Designing an antibody Fv against a bacterial methyltransferase

The target is a bacterial methyltransferase, or possibly one domain of it, and the binder is an antibody Fv.

Target sequence: MFRRVWDWLAPGGDFVFSCEHPVFTAEGSQEWYPGPGGAPLHWPVDRYFTEGRRTARFLGCDVVKYHHTLTTYVQTLLETGFVLKALVEPKPDPRLMDVPGMADELRRPMMLLLSAHKPE

Starting Fv: VH: EVQLVESGGGLVQPGGSLRLSCAASGFTLRNYIMHWVRQAPGKGLEWVASILSGSFYMSYADSVKGRFTISADTSKNTAYLQMNSLRAEDTAVYYCARDDHEHGGEGIFTGSMAYWGQGTLVTVSS VL: DIQMTQSPSSLSASVGDRVTITCRASQSVSSNLAWYQQKPGKAPKLLIYSFNNLQSGVPSRFSGSRSGTDFTLTISSLQPEDFATYYCQQFDIVTMTYTFGQGTKVEIK

The predicted pose of the binder on its target:
Amino acid sequence: MFRRVWDWLAPGGDFVFSCEHPVFTAEGSQEWYPGPGGAPLHWPVDRYFTEGRRTARFLGCDVVKYHHTLTTYVQTLLETGFVLKALVEPKPDPRLMDVPGMADELRRPMMLLLSAHKPE
Amino acid sequence: EVQLVESGGGLVQPGGSLRLSCAASGFTLRNYIMHWVRQAPGKGLEWVASILSGSFYMSYADSVKGRFTISADTSKNTAYLQMNSLRAEDTAVYYCARDDHEHGGEGIFTGSMAYWGQGTLVTVSS
Amino acid sequence: DIQMTQSPSSLSASVGDRVTITCRASQSVSSNLAWYQQKPGKAPKLLIYSFNNLQSGVPSRFSGSRSGTDFTLTISSLQPEDFATYYCQQFDIVTMTYTFGQGTKVEIK
Repeated sequence: MFRRVWDWLAPGGDFVFSCEHPVFTAEGSQEWYPGPGGAPLHWPVDRYFTEGRRTARFLGCDVVKYHHTLTTYVQTLLETGFVLKALVEPKPDPRLMDVPGMADELRRPMMLLLSAHKPE
Repeated sequence: EVQLVESGGGLVQPGGSLRLSCAASGFTLRNYIMHWVRQAPGKGLEWVASILSGSFYMSYADSVKGRFTISADTSKNTAYLQMNSLRAEDTAVYYCARDDHEHGGEGIFTGSMAYWGQGTLVTVSS
Repeated sequence: DIQMTQSPSSLSASVGDRVTITCRASQSVSSNLAWYQQKPGKAPKLLIYSFNNLQSGVPSRFSGSRSGTDFTLTISSLQPEDFATYYCQQFDIVTMTYTFGQGTKVEIK
């Protein structure tokens, strides 16, 4: 909760909030929509404005995750009193494109980073 | 208790290759950013590479880009640094370090490295 | 490309002295700056994160501050266990890169 960070962060300080990207979490399975032969065709985005619980498959187990919209993250930060300093959607270094699977990471964002500043 | 144990260092000739391991315990490696930081004898700290384990998100210092590859095996709770085309200037103690905040969901981090291993020495000598 | 320049590179001090170490960024940066202590033969130890937040278990004689692009580590009353080398480290969220300063060695006078 951003209110808790507000209370411990000294005035003038910065922090980074990280989360899984709303594009990554919206549908919930966290799997590519399969094309012919099982190849990754598209990353599904569905139920985007239905915030809340999702179930994803990880290492053979169901994992509970949560989905929030970009608006919820950014507006909650702002309404707490923080100044947004940066919004970053991390992407692979283009020089590493020959690593297996790396090209697919350019097809949708996985993470969202928000840099926030507590005013003096 | 969080512990990081590096291994795989040793003597190697220029142009050679070496793979370092960082065995993690007391936490699930998948949920954190892992780092490699090196220190040449008598010199300062130099960041080498970082990975969010279980993803393809990786970053590298310019000095090692294209030669070094960071990776992780979450089933073994271990991070790796594959070092190719080694040069004399790569001689250093290599530390494994962990970020201060979890990334598996919503997290707060400050870009600091709260936990460190004891390091493993890599010597690149003709 | 952000460069972090520490000053001084070394200093001599006595127990009880106030010690100040500065880390200057080459351009405007966030407050995502950490300070580390390293003793010979040991791994670095985190002291300060987010420029002025004290890591758990670190004595209150350590403090951090910022003025513009200058970040400062202060030891209010130097103790025998504080003779070590100190590093600053910046995280650049835009490039997702980490940069250490060159280090400051604090020695017994």

The site on the target includes a strand running from Gly12 to Glu20, neighbouring strand residues such as Val88, Met111 and Leu113, and a loop and helix spanning Pro90 to Glu105. Numbering is sequential along each chain and follows no antibody scheme. All structures are computed, and each outcome reflects how a prediction model scores the interface rather than any measurement. Every trial modifies the incumbent, the best design so far, and is compared with it.

1. Heavy-chain Y57I/G107W comes with light-chain S31R/N52F. Heavy-chain Tyr57 rests on target Pro90 and Lys91, and Gly107 pairs backbones with target Ser18. Light-chain Ser31 hydrogen-bonds to target Gly12 and Asp14, while Asn52 only grazes the surface. The variant ranks far worse, and no reliable pose emerges. Tryptophan may crowd the strand pairing, but the four swaps cannot be separated.

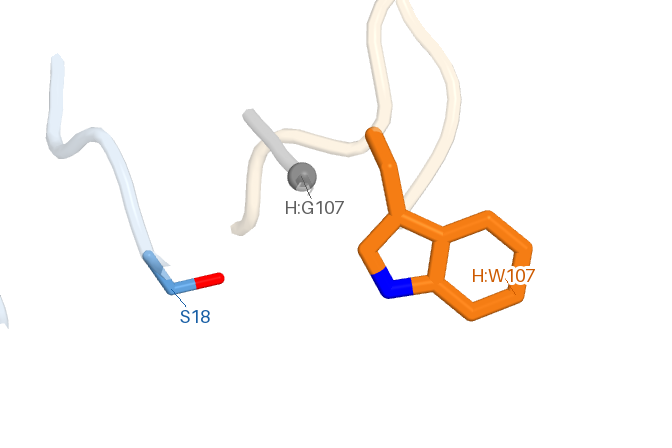
Heavy-chain G107W near target Ser18, overlaid on the earlier pose, with the old side chain gray, the new one orange and target residues blue. Throughout, dashed lines are the polar contacts of just the one model drawn; the description keeps to bonds found in a majority of the models.

2. Heavy-chain R30I/F109P joins light-chain S30D/S50R. Heavy-chain Arg30 lies against target Phe58, and Phe109 makes a backbone hydrogen bond with target Val16. Light-chain Ser30 brushes target Asp14, and Ser50 bonds to its backbone. The set is expected to reduce affinity sharply, and its placement is uncertain. Proline has no amide hydrogen and restricts the backbone, making it a plausible culprit.

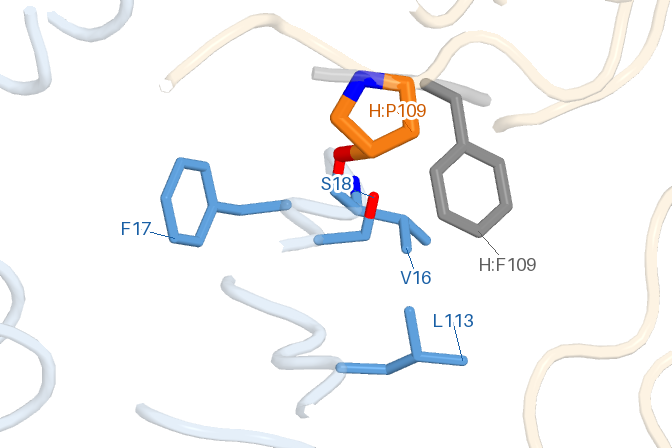
Heavy-chain F109P beside target Val16, Phe17, Ser18 and Leu113.

3. Heavy-chain R30H, at the contact with target Phe58, accompanies light-chain V29I/S30G/S31T. Light-chain Val29 has no stable partner, while Ser30 and Ser31 sit by target Asp14. The score is essentially unchanged, and the incumbent stays. Heavy-chain His30 still reaches Phe58, and light-chain Thr31 bonds to Asp14 in several ways, so the new residues seem to fill the old roles.

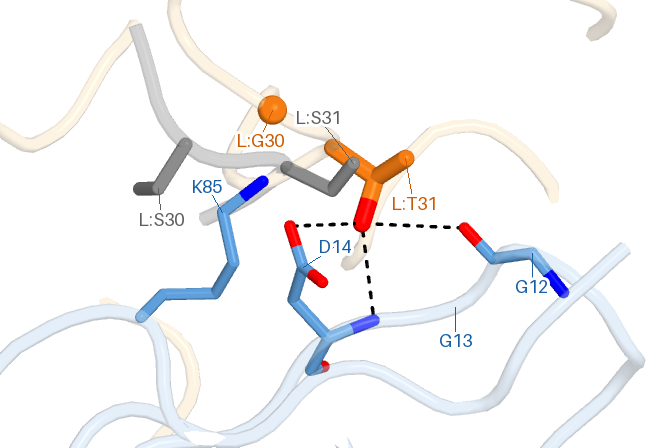
Light-chain S30G/S31T near target Gly12, Gly13 and Asp14.

4. Heavy-chain G104S, which replaces a residue with no lasting contact, is paired with light-chain S30A/S31G/S50N, three serines around target Asp14. The variant ties with the incumbent and is not kept. Light-chain Gly31 retains a backbone bond to Asp14, and Asn50 bonds to that residue's backbone while touching target Gly13. This patch appears to accept various small or polar residues.

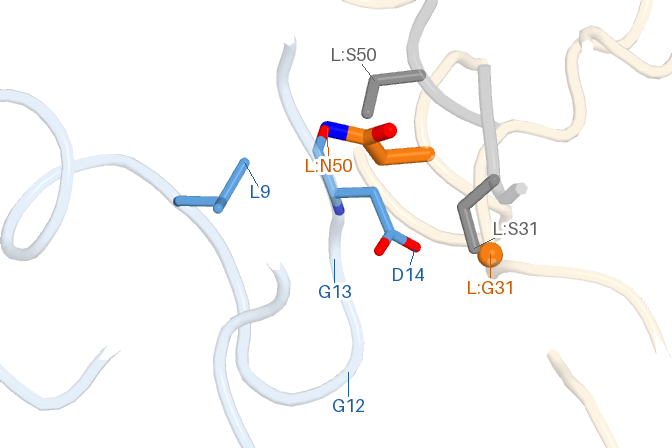
Light-chain S31G/S50N near target Gly12, Gly13 and Asp14.

5. The swaps are heavy-chain L52K/Y57W/G104R and light-chain I93Q. Heavy-chain Leu52 touches target Met111, Tyr57 meets target Pro90 and Lys91, and Gly104 is free. Light-chain Ile93 covers target Val16, Val88, Leu113 and Ser115. This design underperforms badly in silico, with no dependable pose. Putting charged or polar groups on two hydrophobic contacts may be costly, though no single cause is established.

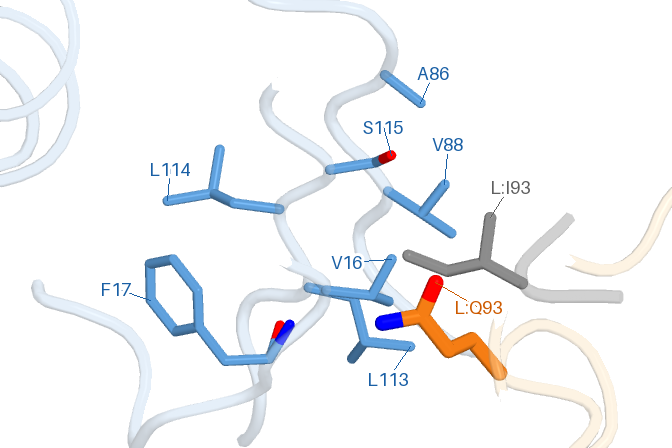
Light-chain I93Q among target Val16, Val88, Leu113 and Ser115.

6. Heavy-chain R30G/G104L removes the arginine on target Phe58, close to the like-charged target Lys65, and enlarges a glycine that has no partner. The ranking barely moves, so the incumbent remains. Neither new residue holds a contact. The Phe58 packing looks dispensable, or its loss is offset by relief of charge repulsion.

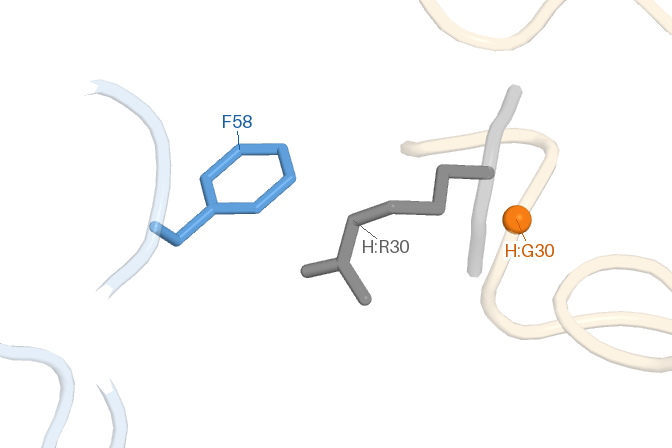
Heavy-chain R30G beside target Phe58.

7. Heavy-chain E106I comes with light-chain F51N. Heavy-chain Glu106 lies on target Phe17 and hydrogen-bonds to target Tyr73, while light-chain Phe51 covers target Gly12 and Gly13. The pair is inferior by the score. Ile106 still packs, now reaching target Met1, but cannot make the hydrogen bond, and Asn51 loses contact. Either loss could matter, and a new salt bridge from light-chain Arg66 to target Asp14 apparently does not compensate.

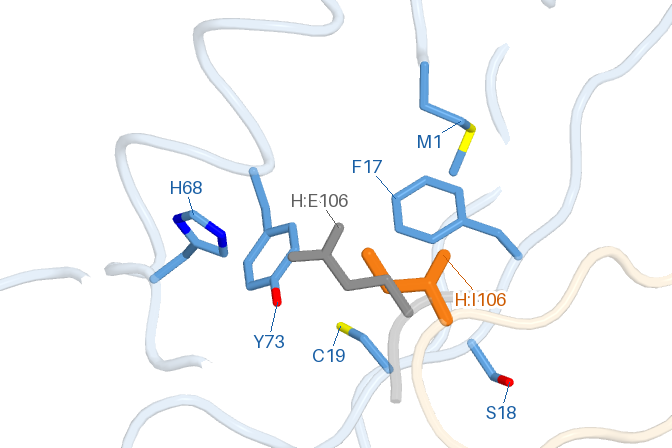
Heavy-chain E106I near target Met1, Phe17 and Tyr73.

8. Heavy-chain F109E alone changes the CDR-H3 residue that pairs with target Val16 and packs on it and Ser18. It is expected to hurt affinity. Glu109 moves to target Phe15, and heavy-chain Thr110 takes over the Val16 bond. The bonds from heavy-chain Gly107 to target Ser18 and from Glu106 to target Tyr73 disappear. A charge on this nonpolar spot seems to push the loop out of register.

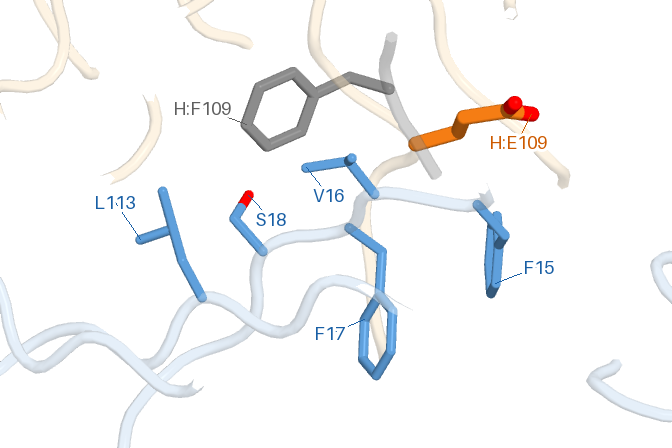
Heavy-chain F109E along target Phe15 to Ser18.

9. Heavy-chain S55Y/F56Y alters CDR-H2, where Ser55 only skims target Met110 and Phe56 leans on target Met102 and Glu105. The pair outperforms the incumbent in silico and replaces it. Tyr55 spreads over target Met110 and Met111 and hydrogen-bonds to target Glu20, while Tyr56 contacts Glu105 and Met110. The light-chain bonds around target Asp14 also rearrange. Tyrosine plausibly suits position 55 because it offers the methionines a ring and the glutamate a hydroxyl.

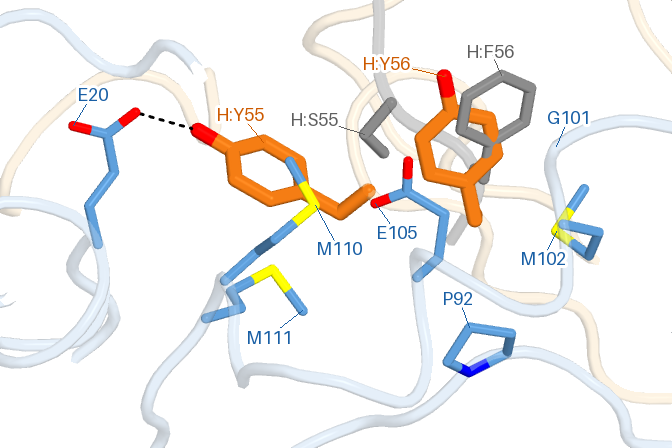
Heavy-chain S55Y/F56Y near target Glu20, Met102, Glu105, Met110 and Met111.

10. Heavy-chain Y56E/E106N replaces the ring on target Glu105 and Met110 and the glutamate bonded to target Tyr73. The result ranks worse. Glu56 keeps only Glu105, a like-charged neighbour, and Asn106 keeps only target Phe17. Both changes look unfavorable, but their shares are unknown.

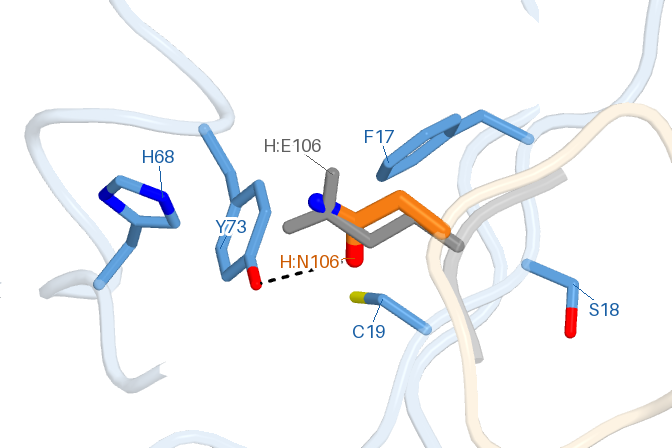
Heavy-chain E106N near target Phe17 and Tyr73.

11. Heavy-chain Y57I, by itself, replaces the ring on target Pro90 and Lys91. It is expected to enhance affinity and is carried forward. Ile57 keeps Pro90 and trades Lys91 for target Met111, so a compact aliphatic side chain may fit this hydrophobic spot better. The same swap was in trial 1, which shows how a group can conceal a useful member.

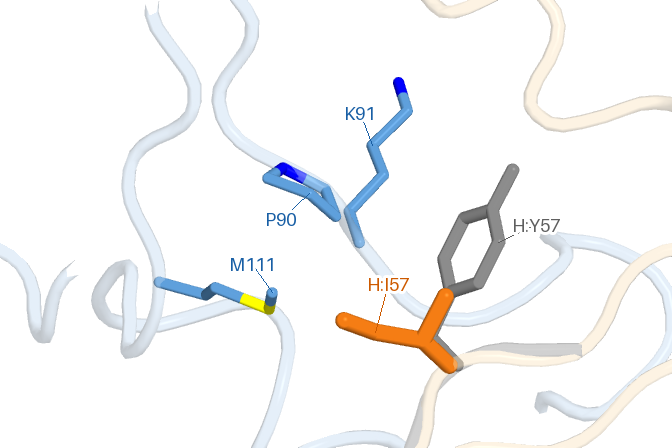
Heavy-chain Y57I near target Pro90, Lys91 and Met111.

12. Heavy-chain Y55G/Y56F changes both tyrosines. Tyr55 holds target Glu20, Met110 and Met111, and Tyr56 now spans target Pro92, Met102, Glu105 and Met110. The variant underperforms in silico. The pose shifts, Gly55 scarcely reaches the methionines, and Phe56 has no persistent contact. Removing the ring at 55 may leave the whole loop poorly anchored.

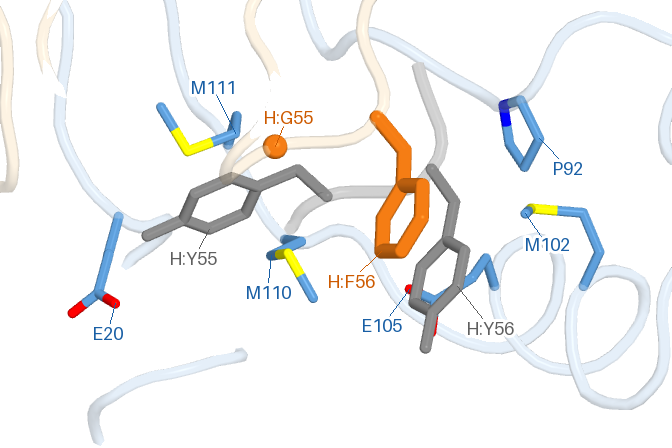
Heavy-chain Y55G/Y56F near target Glu20, Met102, Met110 and Met111.

13. Heavy-chain L52I/Y55D/Y56F/F109V changes those tyrosines along with Leu52, on target Met111, and Phe109, on target Val16. By the score it is inferior. Ile52 and Val109 preserve their contacts, and Phe56 retains target Met102 and Glu105. Asp55 touches only target Met110, giving up Met111 and the bond to target Glu20. A short acid near that glutamate is the likeliest liability.

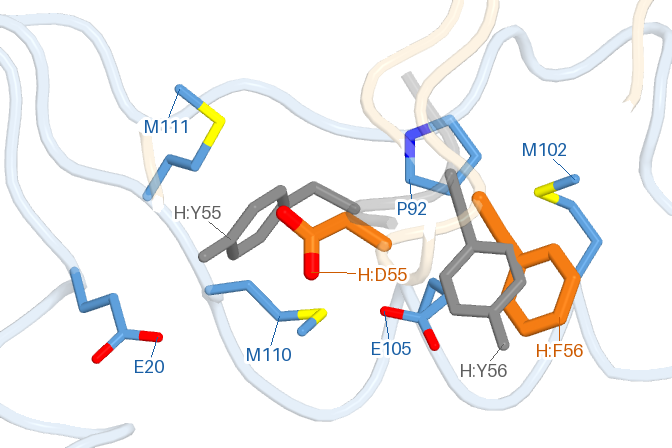
Heavy-chain Y55D/Y56F near target Glu20, Met102, Glu105 and Met110.

14. Heavy-chain H103Y/I108M/F109V is combined with light-chain I93V. Heavy-chain His103 bonds to target Ser18 and touches Met111, Ile108 sits on target Phe15, and Phe109 pairs with target Val16. Light-chain Ile93 contacts target Val16, Val88 and Leu113. The design is superior by the score and becomes the incumbent. Tyr103 packs on Ser18 and Met111, Met108 and Val109 keep their predecessors' contacts, and Val93 lets go of Val88. Heavy-chain His101 now bonds to Ser18, and Tyr56 pairs backbones with target Asp93. The strand may seat more snugly, but no one swap can take the credit.

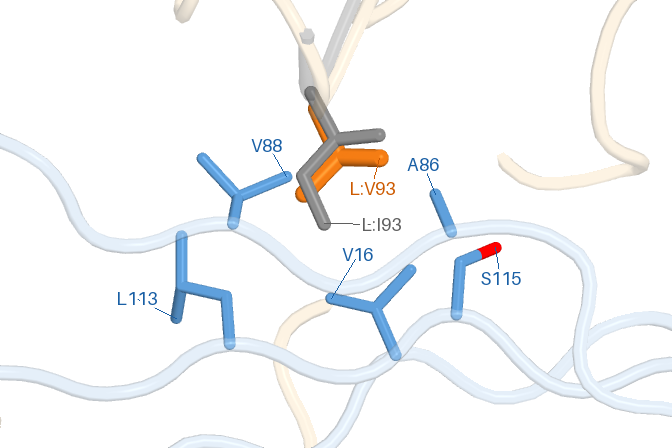
Light-chain I93V near target Val16, Val88 and Leu113.

15. Heavy-chain E106L/G107A alters the residues bonded to target Tyr73 and Ser18. Light-chain S30T/V93Q adds changes at the contacts with target Asp14 and with Val16 and Leu113. Together they are expected to reduce affinity. Ala107 and Thr30 keep their contacts, and Gln93 adds a bond to target Ser115. Leu106 leaves Tyr73 for target Met1 and Phe2 while staying on Phe17. Losing the Tyr73 bond is again a suspect, as is a polar glutamine on a hydrophobic patch.

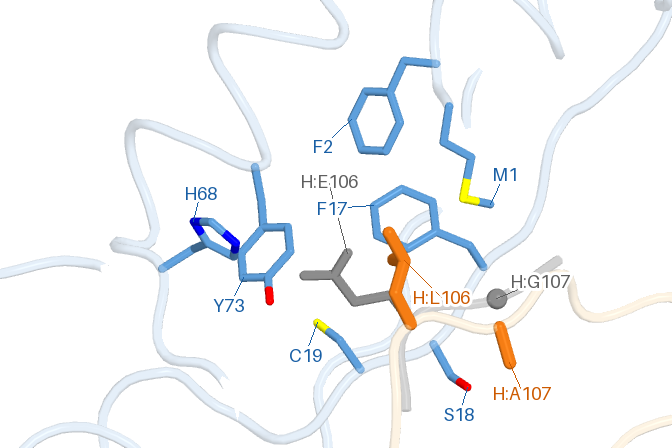
Heavy-chain E106L/G107A near target Met1, Phe2, Phe17, Ser18 and Tyr73.

16. Heavy-chain Y56F alone removes the hydroxyl from the residue lying across target Pro92, Met102, Glu105 and Met110. It ranks about level, and tyrosine stays. Phe56 preserves all that packing, though the backbone bond to target Asp93 drops out. The ring therefore seems to be what counts, which points to position 55 as the main influence in trials 9 and 12.

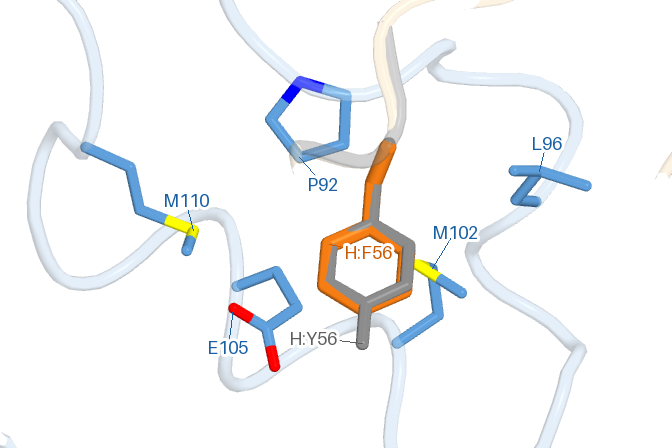
Heavy-chain Y56F near target Pro92, Met102, Glu105 and Met110.

17. Heavy-chain H101T/E106V/G107H comes with light-chain N32M. Heavy-chain His101 and Gly107 bond to target Ser18, Glu106 bonds to target Tyr73, and light-chain Asn32 just reaches target Asp14 and Val16. The combination ranks worse. His107 keeps the backbone pairing and Met32 packs more closely, but Thr101 disengages and Val106 touches Tyr73 without bonding. The extra packing apparently cannot repay the lost hydrogen bonds.

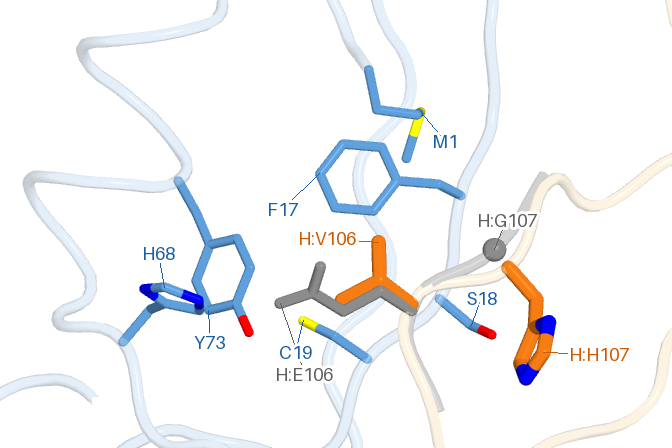
Heavy-chain E106V/G107H near target Phe17, Ser18 and Tyr73.

The best design overall comes from trial 14. It carries heavy-chain S55Y/F56Y/Y57I/H103Y/I108M/F109V and light-chain I93V, ranks far better than the start, and has a confidently predicted interface.

Final Fv: VH: EVQLVESGGGLVQPGGSLRLSCAASGFTLRNYIMHWVRQAPGKGLEWVASILSGYYIMSYADSVKGRFTISADTSKNTAYLQMNSLRAEDTAVYYCARDDHEYGGEGMVTGSMAYWGQGTLVTVSS VL: DIQMTQSPSSLSASVGDRVTITCRASQSVSSNLAWYQQKPGKAPKLLIYSFNNLQSGVPSRFSGSRSGTDFTLTISSLQPEDFATYYCQQFDVVTMTYTFGQGTKVEIK

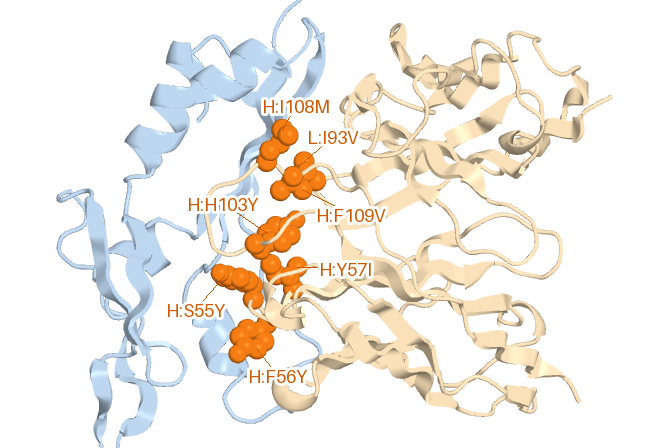
The final complex, with the target pale blue, the binder pale orange and side chains that differ from the start as orange spheres.

The predictions favor a CDR-H3 that pairs with the target's strand, through heavy-chain Gly107 to Ser18 and a nonpolar residue at 109 to Val16. Hydrophobic side chains at heavy-chain 108 and light-chain 93 cover target Phe15, Val16 and Leu113, with heavy-chain His101 and Tyr103 meeting Ser18. Heavy-chain Glu106 is best kept for its bond to target Tyr73, since every variant replacing it ranks worse, although none changes it alone.

In heavy-chain CDR-H2, the predictions favor tyrosine at 55 for target Glu20, Met110 and Met111, an aromatic ring at 56, and isoleucine at 57 against target Pro90. Heavy-chain 30 and 104 look permissive, as do small residues at light-chain 30 and 31. Avoid glutamate at heavy-chain 109 and, on less direct evidence, proline there, tryptophan at 107, glycine at 55, and acids at 55 or 56 beside the target's own glutamates.